Designing a minibinder for a Weeksellaceae glyoxalase-family protein

The target is a glyoxalase/fosfomycin resistance/dioxygenase domain-containing protein from Weeksellaceae, possibly represented here by a single domain.

Target sequence: MITDIIAKLPMRQKELTSDFYKKLGFTVFGNEFDHYLMLQKDDLQLHFFEFKNLVPDENYGQIYIRTTSIENLYNSFIENKVPIHSNGNLAEKPWGQKEFSILDPDNNLITFGETLN

The binder is a 76-residue miniprotein that starts from this sequence: GLELTFERDDDGYRISEALDENGDYSVVVFAYLSDDEDEIFAVAYIFDADGNAITLDFNNDVSLDDIVEAIEEVIN

Structure prediction before any mutation:
């Protein structure tokens, strides 16, 4: 039986990525490795592998995070100075989701979505 | 003026403080500097009064003074 699926995204510098995602409410967990970072928020995990020569404009790393109360989350990110992606302001989408997105320091695209009811 | 605050931890210097300006801008810098400053990585987010962010990306080819100058060029 499969028990989990976990995204792995590239990062150029571990401490910088850790500091950014701490503003999103993630914490470092598990074993500490020099070239790998493991983050947790609630029951969710997100991992990063080191890629020092990454060119951010060439990064296609993406994840989609489902949420409830997306307006509260969006407002919290604004209050905590988390930059909303310029093309990713909070909006209702034709595929039945309310969404916003951010770019992390390495241009990984993080989209947050809540199902419209 | 712009005031950057440096925090030191076990791995080296970090510039992770938001600077509050008396004016139209605020700035957040995510940065890592190794103990001997051989590695410098930084991303600065400069927020205008409407909350729009300008992003500046810095790598090992820059100094701390270069980072400060680049931010000040945007806000001045």
């Amino acid at each position: 039986m499969i028990t989990d699926i976990i995204a792995k995204l590239p990062m150029r510098q571990k401490e910088l990525t850790s500091d950014f995602y701490k503003k999103l409410g993630f914490t470092v967990f598990g074993n500490e490795f020099d070239h790998y970072l493991m983050l947790q928020k609630d029951d969710l995990q997100l991992h990063f592998f080191e890629f020092k020569n990454l060119v951010p404009d060439e990064n296609y790393g993406q994840i989609y995070i489902r949420t409830t109360s997306i307006e509260n989350l969006y407002n919290s990110f604004i209050e905590n100075k988390v930059p909303i992606h310029s093309n990713g302001n909070l909006a209702e989408k034709p595929w039945g989701q309310k969404e916003f997105s951010i770019l992390d320091p390495d241009n990984n695209l993080i989209t947050f979505g809540e199902t419209l009811n | 003026g712009l005031e950057l605050t440096f925090e030191r931890d076990d791995d080296g210097y970090r510039i992770s403080e938001a600077l509050d300006e008396n004016g139209d801008y605020s700035v957040v810098v995510f940065a890592y500097l190794s103990d001997d400053e051989d590695e410098i990585f930084a991303v600065a987010y400069i927020f205008d009064a409407d909350g729009n962010a300008i992003t500046l990306d810095f790598n090992n080819d820059v100094s701390l003074d270069d980072i400060v100058e680049a931010i000040e060029e945007v806000i001045n």

The site on the target combines helical residues E15, L16, D19, F20, K23 and I78 with loop residues R12, Q13, K52, K81, V82, P83 and P105. Its nonpolar groups lie among charges of both signs, and the binder meets them mainly with its strands. All structures and binding effects described here are inferred by computation, not observed.

Every replacement is in the binder. Each variant is built from and compared with the reference, the best design so far, which is initially the starting sequence.

The first variant, F30Y/E39D/Y45W, is disfavored by the calculation. In the reference, binder F30 in strand 2 rests against target L16, D19, F20 and K23, loop residue E39 pairs with target K52, and Y45 in strand 3 covers target F20 and P83. The variant has no reliable bound model, so the loss cannot be traced to any one replacement.

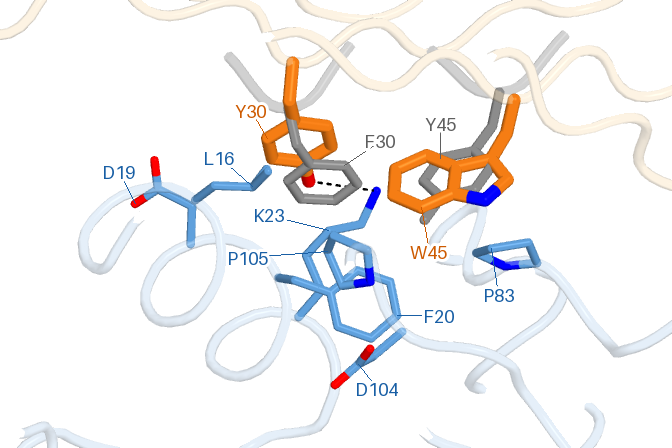
F30Y and Y45W near target L16, D19, F20, K23 and P83, with old side chains gray, new ones orange and target residues blue. Dashes in these pictures mark polar contacts in a single prediction; the text follows the consensus of the predictions, so the two can differ.

With F47W, computed binding goes down sharply. Binder F47, in strand 3, lies against target K81, V82 and P83. Tryptophan is also aromatic, but its double ring may be too large for this stretch of loop. That remains an inference, since the variant cannot be placed with confidence.

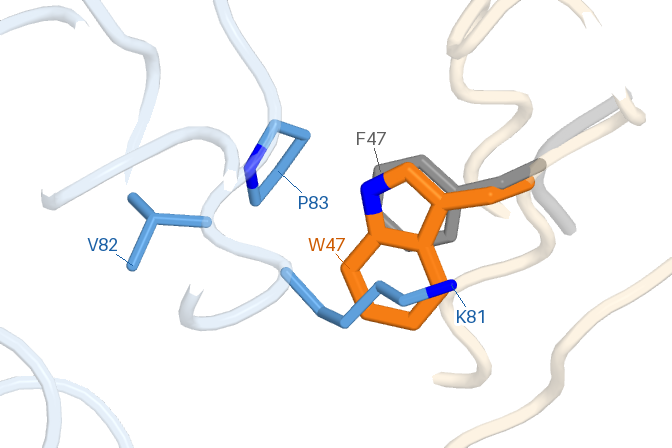
F47W beside target K81, V82 and P83, with the variant laid onto the reference pose.

F30Y/Y45I/F47Y comes out far behind in the prediction. It adds hydroxyls to two contacting rings and exchanges the flat ring over target F20 and P83 for a branched aliphatic chain. Either kind of change could disturb packing, but no dependable pose emerges to distinguish them.

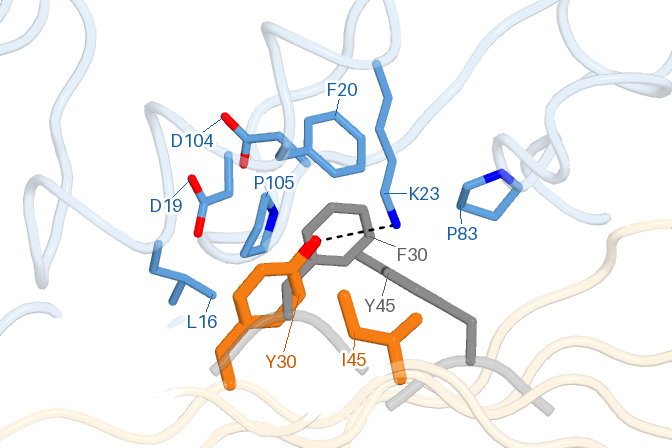
F30Y and Y45I with target L16, D19, F20, K23 and P83.

E39A leaves computed binding essentially unchanged. Alanine gives up the salt bridge to target K52 and makes no steady contact. Elsewhere, binder Y32 and F41 reach target L16, and Y32 gains a hydrogen bond to target D19, while binder R14 loses its contact with target E15 and binder V43 with target P105. The bridge seems dispensable, or else is offset by these shifts. The reference stays.

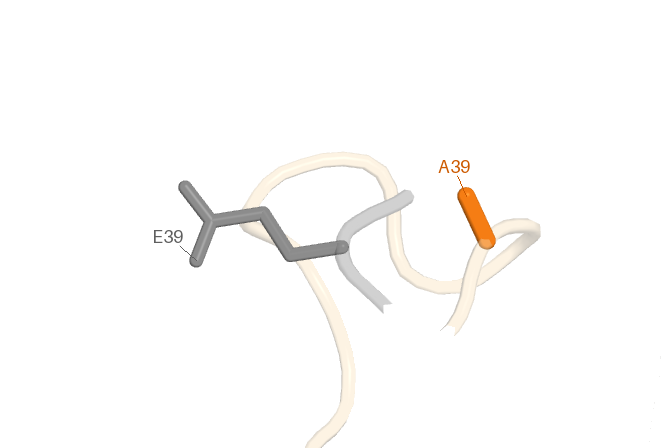
E39A, with the old binder laid onto the new pose and no target residue close enough to draw.

E39D is expected to enhance affinity, and it becomes the reference. The shorter acid also loses target K52 and has no steady partner. Binder Y32 again gains target L16 and the hydrogen bond to D19, and binder I15 now touches D19 too. Binder R14 leaves target E15 and D19, and binder V43 leaves P105. Alanine produces much the same rearrangement, so the contacts do not clearly explain the advantage of aspartate.

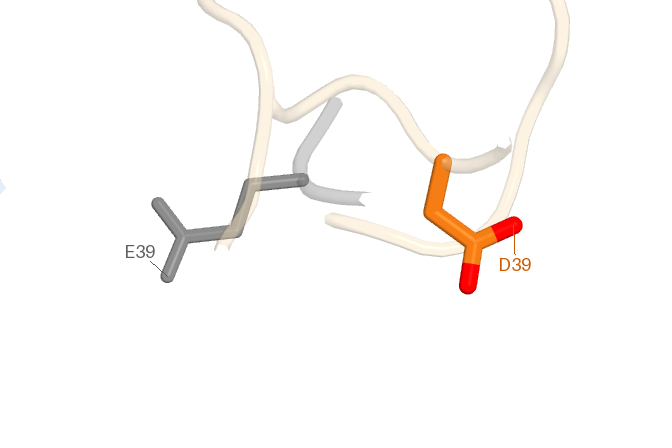
E39D, with the old binder laid onto the new pose and no target residue within drawing range.

The calculation strongly disfavors Y45W, tested this time alone. The binder tyrosine lies on target F20 and P83, whereas the tryptophan variant yields no trustworthy complex. A larger ring may not fit there, and this replacement could account for the first variant's predicted loss.

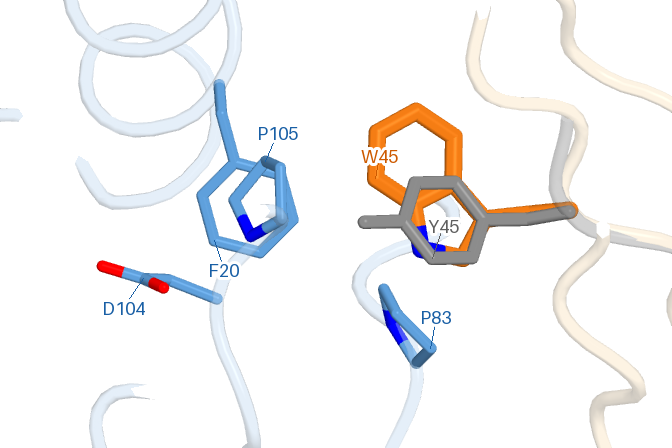
Y45W near target F20, P83, D104 and P105, with the variant laid onto the reference pose.

For D24E/S34E/F41Y, computed binding goes down. Binder loop positions 24 and 34 have no steady target contact before or after. In strand 3, Y41 keeps the phenylalanine's contacts with target R12, Q13 and L16 and adds a hydrogen bond to R12. However, binder Y32 loses target L16 and its hydrogen bond to D19. The new bond may come at the cost of a more useful one, though no replacement is isolated.

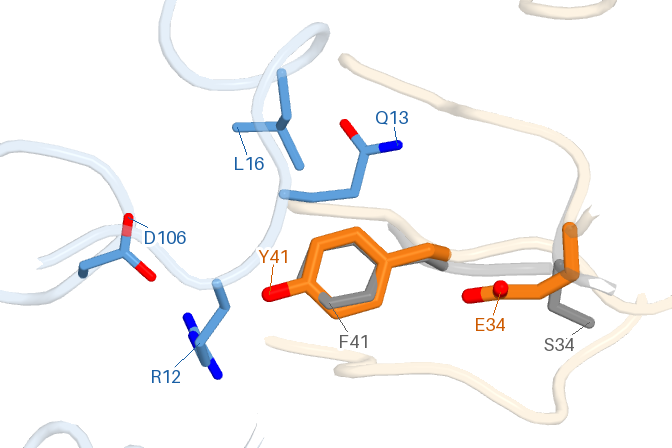
F41Y and S34E, shown with target R12, Q13, L16 and D106.

V28I/F30Y/F47Y is expected to reduce affinity greatly. Binder V28, in strand 2, and F47 both touch target K81 in the reference, so enlarging them together might crowd that lysine. No reliable pose is available to check this. The variant also shares F30Y and F47Y with an earlier large predicted loss.

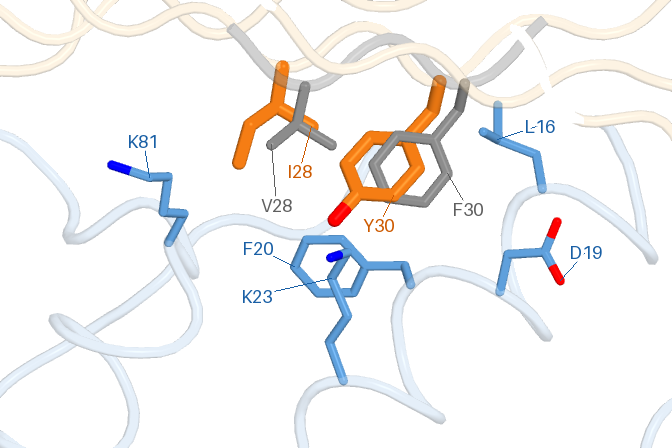
F30Y and V28I with target L16, D19, F20, K23 and K81.

F47W, now made on the reference carrying E39D, again falls far behind in the prediction. The phenylalanine's fit against target K81, V82 and P83 once more gives way to an uncertain placement. The same result in both backgrounds strengthens the inference that this spot suits the smaller ring.

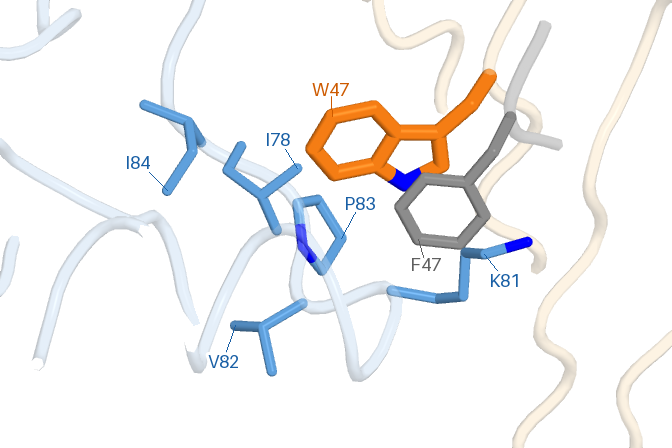
F47W beside target I78, K81, V82, P83 and I84.

F30Y by itself is favored by the calculation and is carried forward. Binder Y30 retains target L16, D19, F20 and K23, and binder V43 gains contact with L16. Tyrosine plausibly suits this mixed patch, offering a ring to the nonpolar residues and a polar tip to the charged surroundings, although no new hydrogen bond appears. The earlier losses involving F30Y therefore probably arise from the accompanying replacements or their combination.

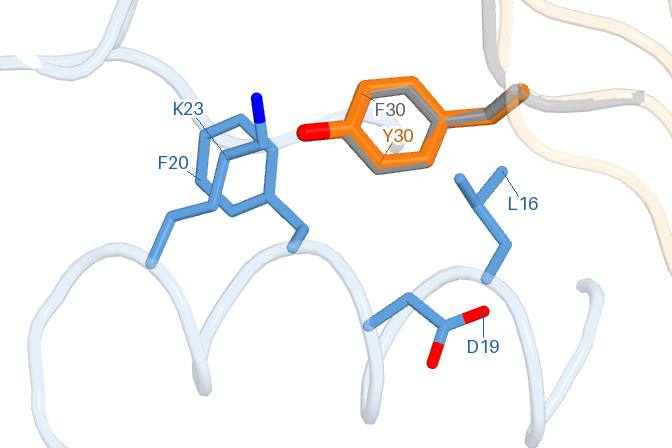
F30Y against target L16, D19, F20 and K23.

R14G/S34E/G51N comes out ahead in the prediction, and all three replacements join the reference. None of the old residues holds a steady target contact by this stage. Binder G14, in strand 1, only grazes target D19, while E34 forms a salt bridge with target K52. In strand 4, N51 rests on target I78 and hydrogen-bonds to K81, as binder S26 trades its own hydrogen bond to K81 for a packing contact. The new polar pairings are a plausible source of the gain, but credit cannot be divided. S34E made no such bridge in its earlier variant, so its role seems to depend on context.

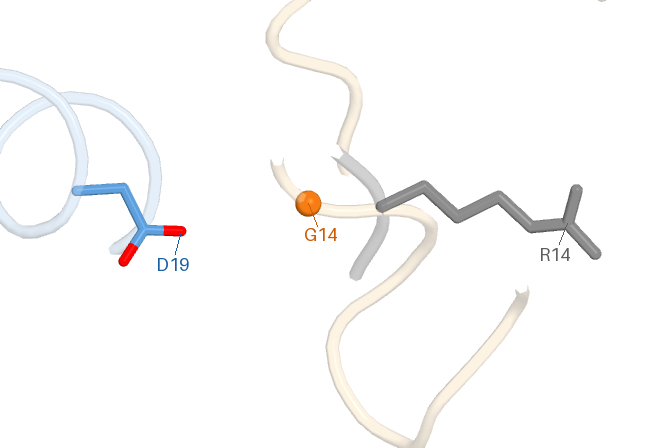
R14G next to target D19.

E37S makes no appreciable difference to computed binding and is not kept. Neither glutamate nor serine at this binder loop position engages the target steadily, which fits the neutral result.

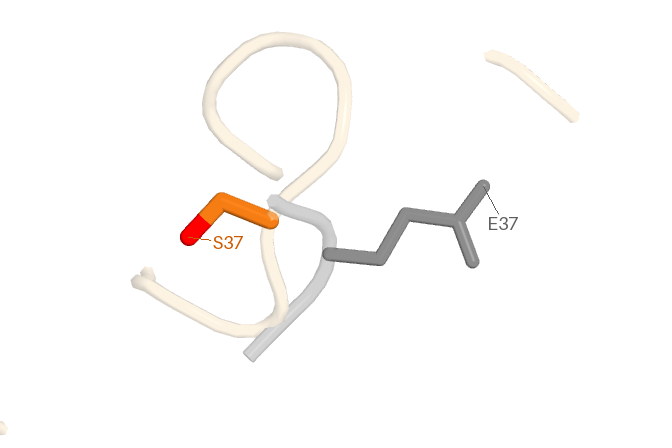
E37S, with no target residue near enough to draw.

S26D comes out level in the prediction, so serine stays. In binder strand 2, the aspartate preserves contact with target K81 and adds a salt bridge to it. An exposed ion pair must compete with water, which may be why it brings no net benefit.

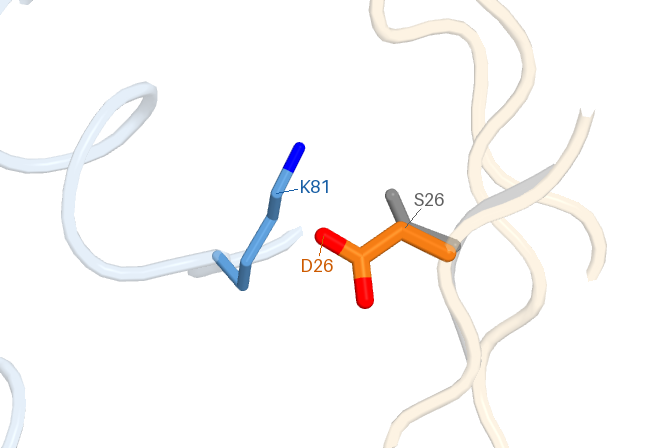
S26D beside target K81.

Y32F is expected to reduce affinity and is set aside. The ring, in binder strand 2, still lies against target Q13, E15, L16 and D19, but without the hydroxyl it cannot hydrogen-bond to D19. Because the packing partners are unchanged, this comparison points to the bond itself. The same bond disappears in the disfavored D24E/S34E/F41Y variant.

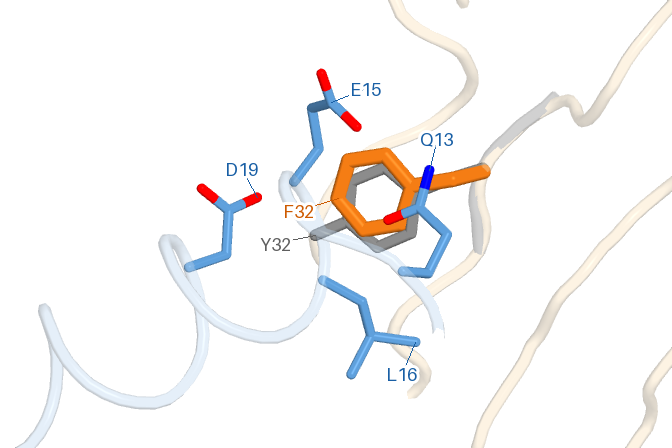
Y32F with target Q13, E15, L16 and D19.

Computed binding holds steady with I15V, and the reference is retained. Binder I15, in strand 1, touches target D19 and K23, while the shorter valine reaches only D19. The extra reach to the lysine apparently contributes little.

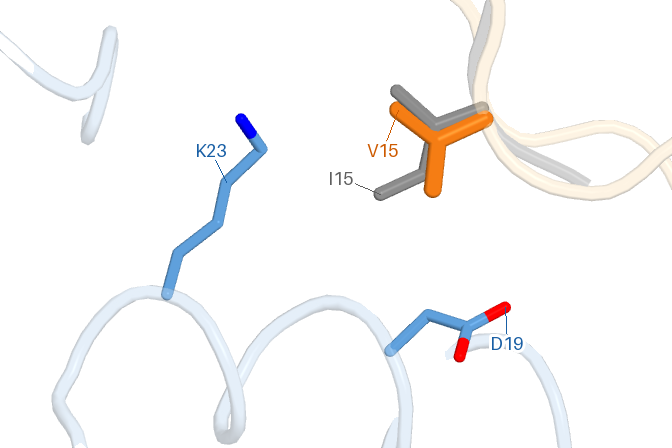
I15V near target D19 and K23.

The calculation is indifferent to D11N, which is not adopted. Binder loop residue D11 touches target E15, bringing like charges together. Asparagine keeps the contact and removes the repulsion, which suggests that the mismatch costs little, perhaps because water screens it.

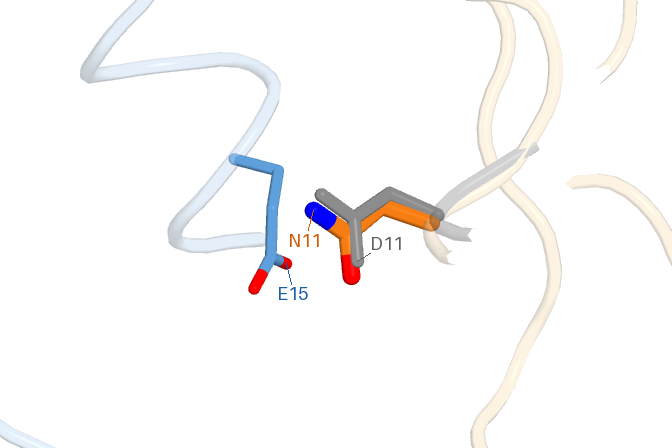
D11N beside target E15.

The best design overall carries R14G/F30Y/S34E/E39D/G51N. It comes out far ahead of the start in the prediction, with a confidently modelled interface.

Final sequence: GLELTFERDDDGYGISEALDENGDYSVVVYAYLEDDEDDIFAVAYIFDADNNAITLDFNNDVSLDDIVEAIEEVIN

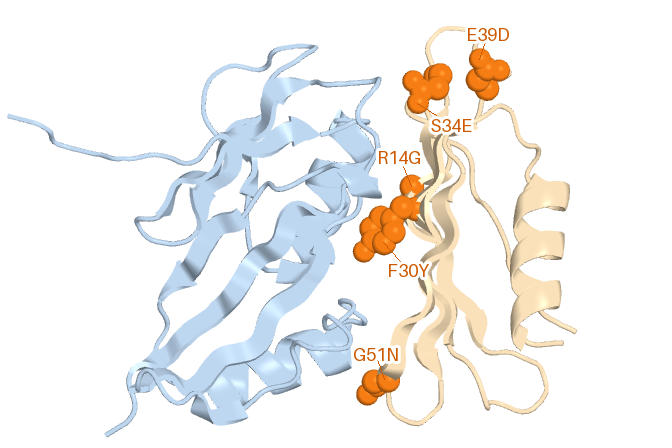
The final complex, with the target pale blue, the binder pale orange and side chains that differ from the start as orange spheres.

Against this target, the predictions favor a strand surface carrying single-ring aromatics. Binder position 30 prefers tyrosine to phenylalanine over target L16, D19, F20 and K23, and position 32 needs tyrosine's hydroxyl for target D19. Binder Y45 on target F20 and P83, and F47 on target K81, V82 and P83, are best preserved, since tryptophan at either position is strongly disfavored. Binder F41 and V43 complete the packing around target L16. F41Y, Y45I, F47Y and V28I warrant caution, although they appear only in disfavored combinations.

Around this core, the favored design pairs binder E34 with target K52, binder N51 with target K81, and binder D57 with target R12, none of them tested alone. Aspartate is preferred at binder position 39 despite having no steady contact. The changes tried at binder positions 11, 15, 26 and 37 matter little, so the predictions reward keeping the ring packing and the hydrogen bond to target D19 more than adding a salt bridge or relieving a repulsion at those positions.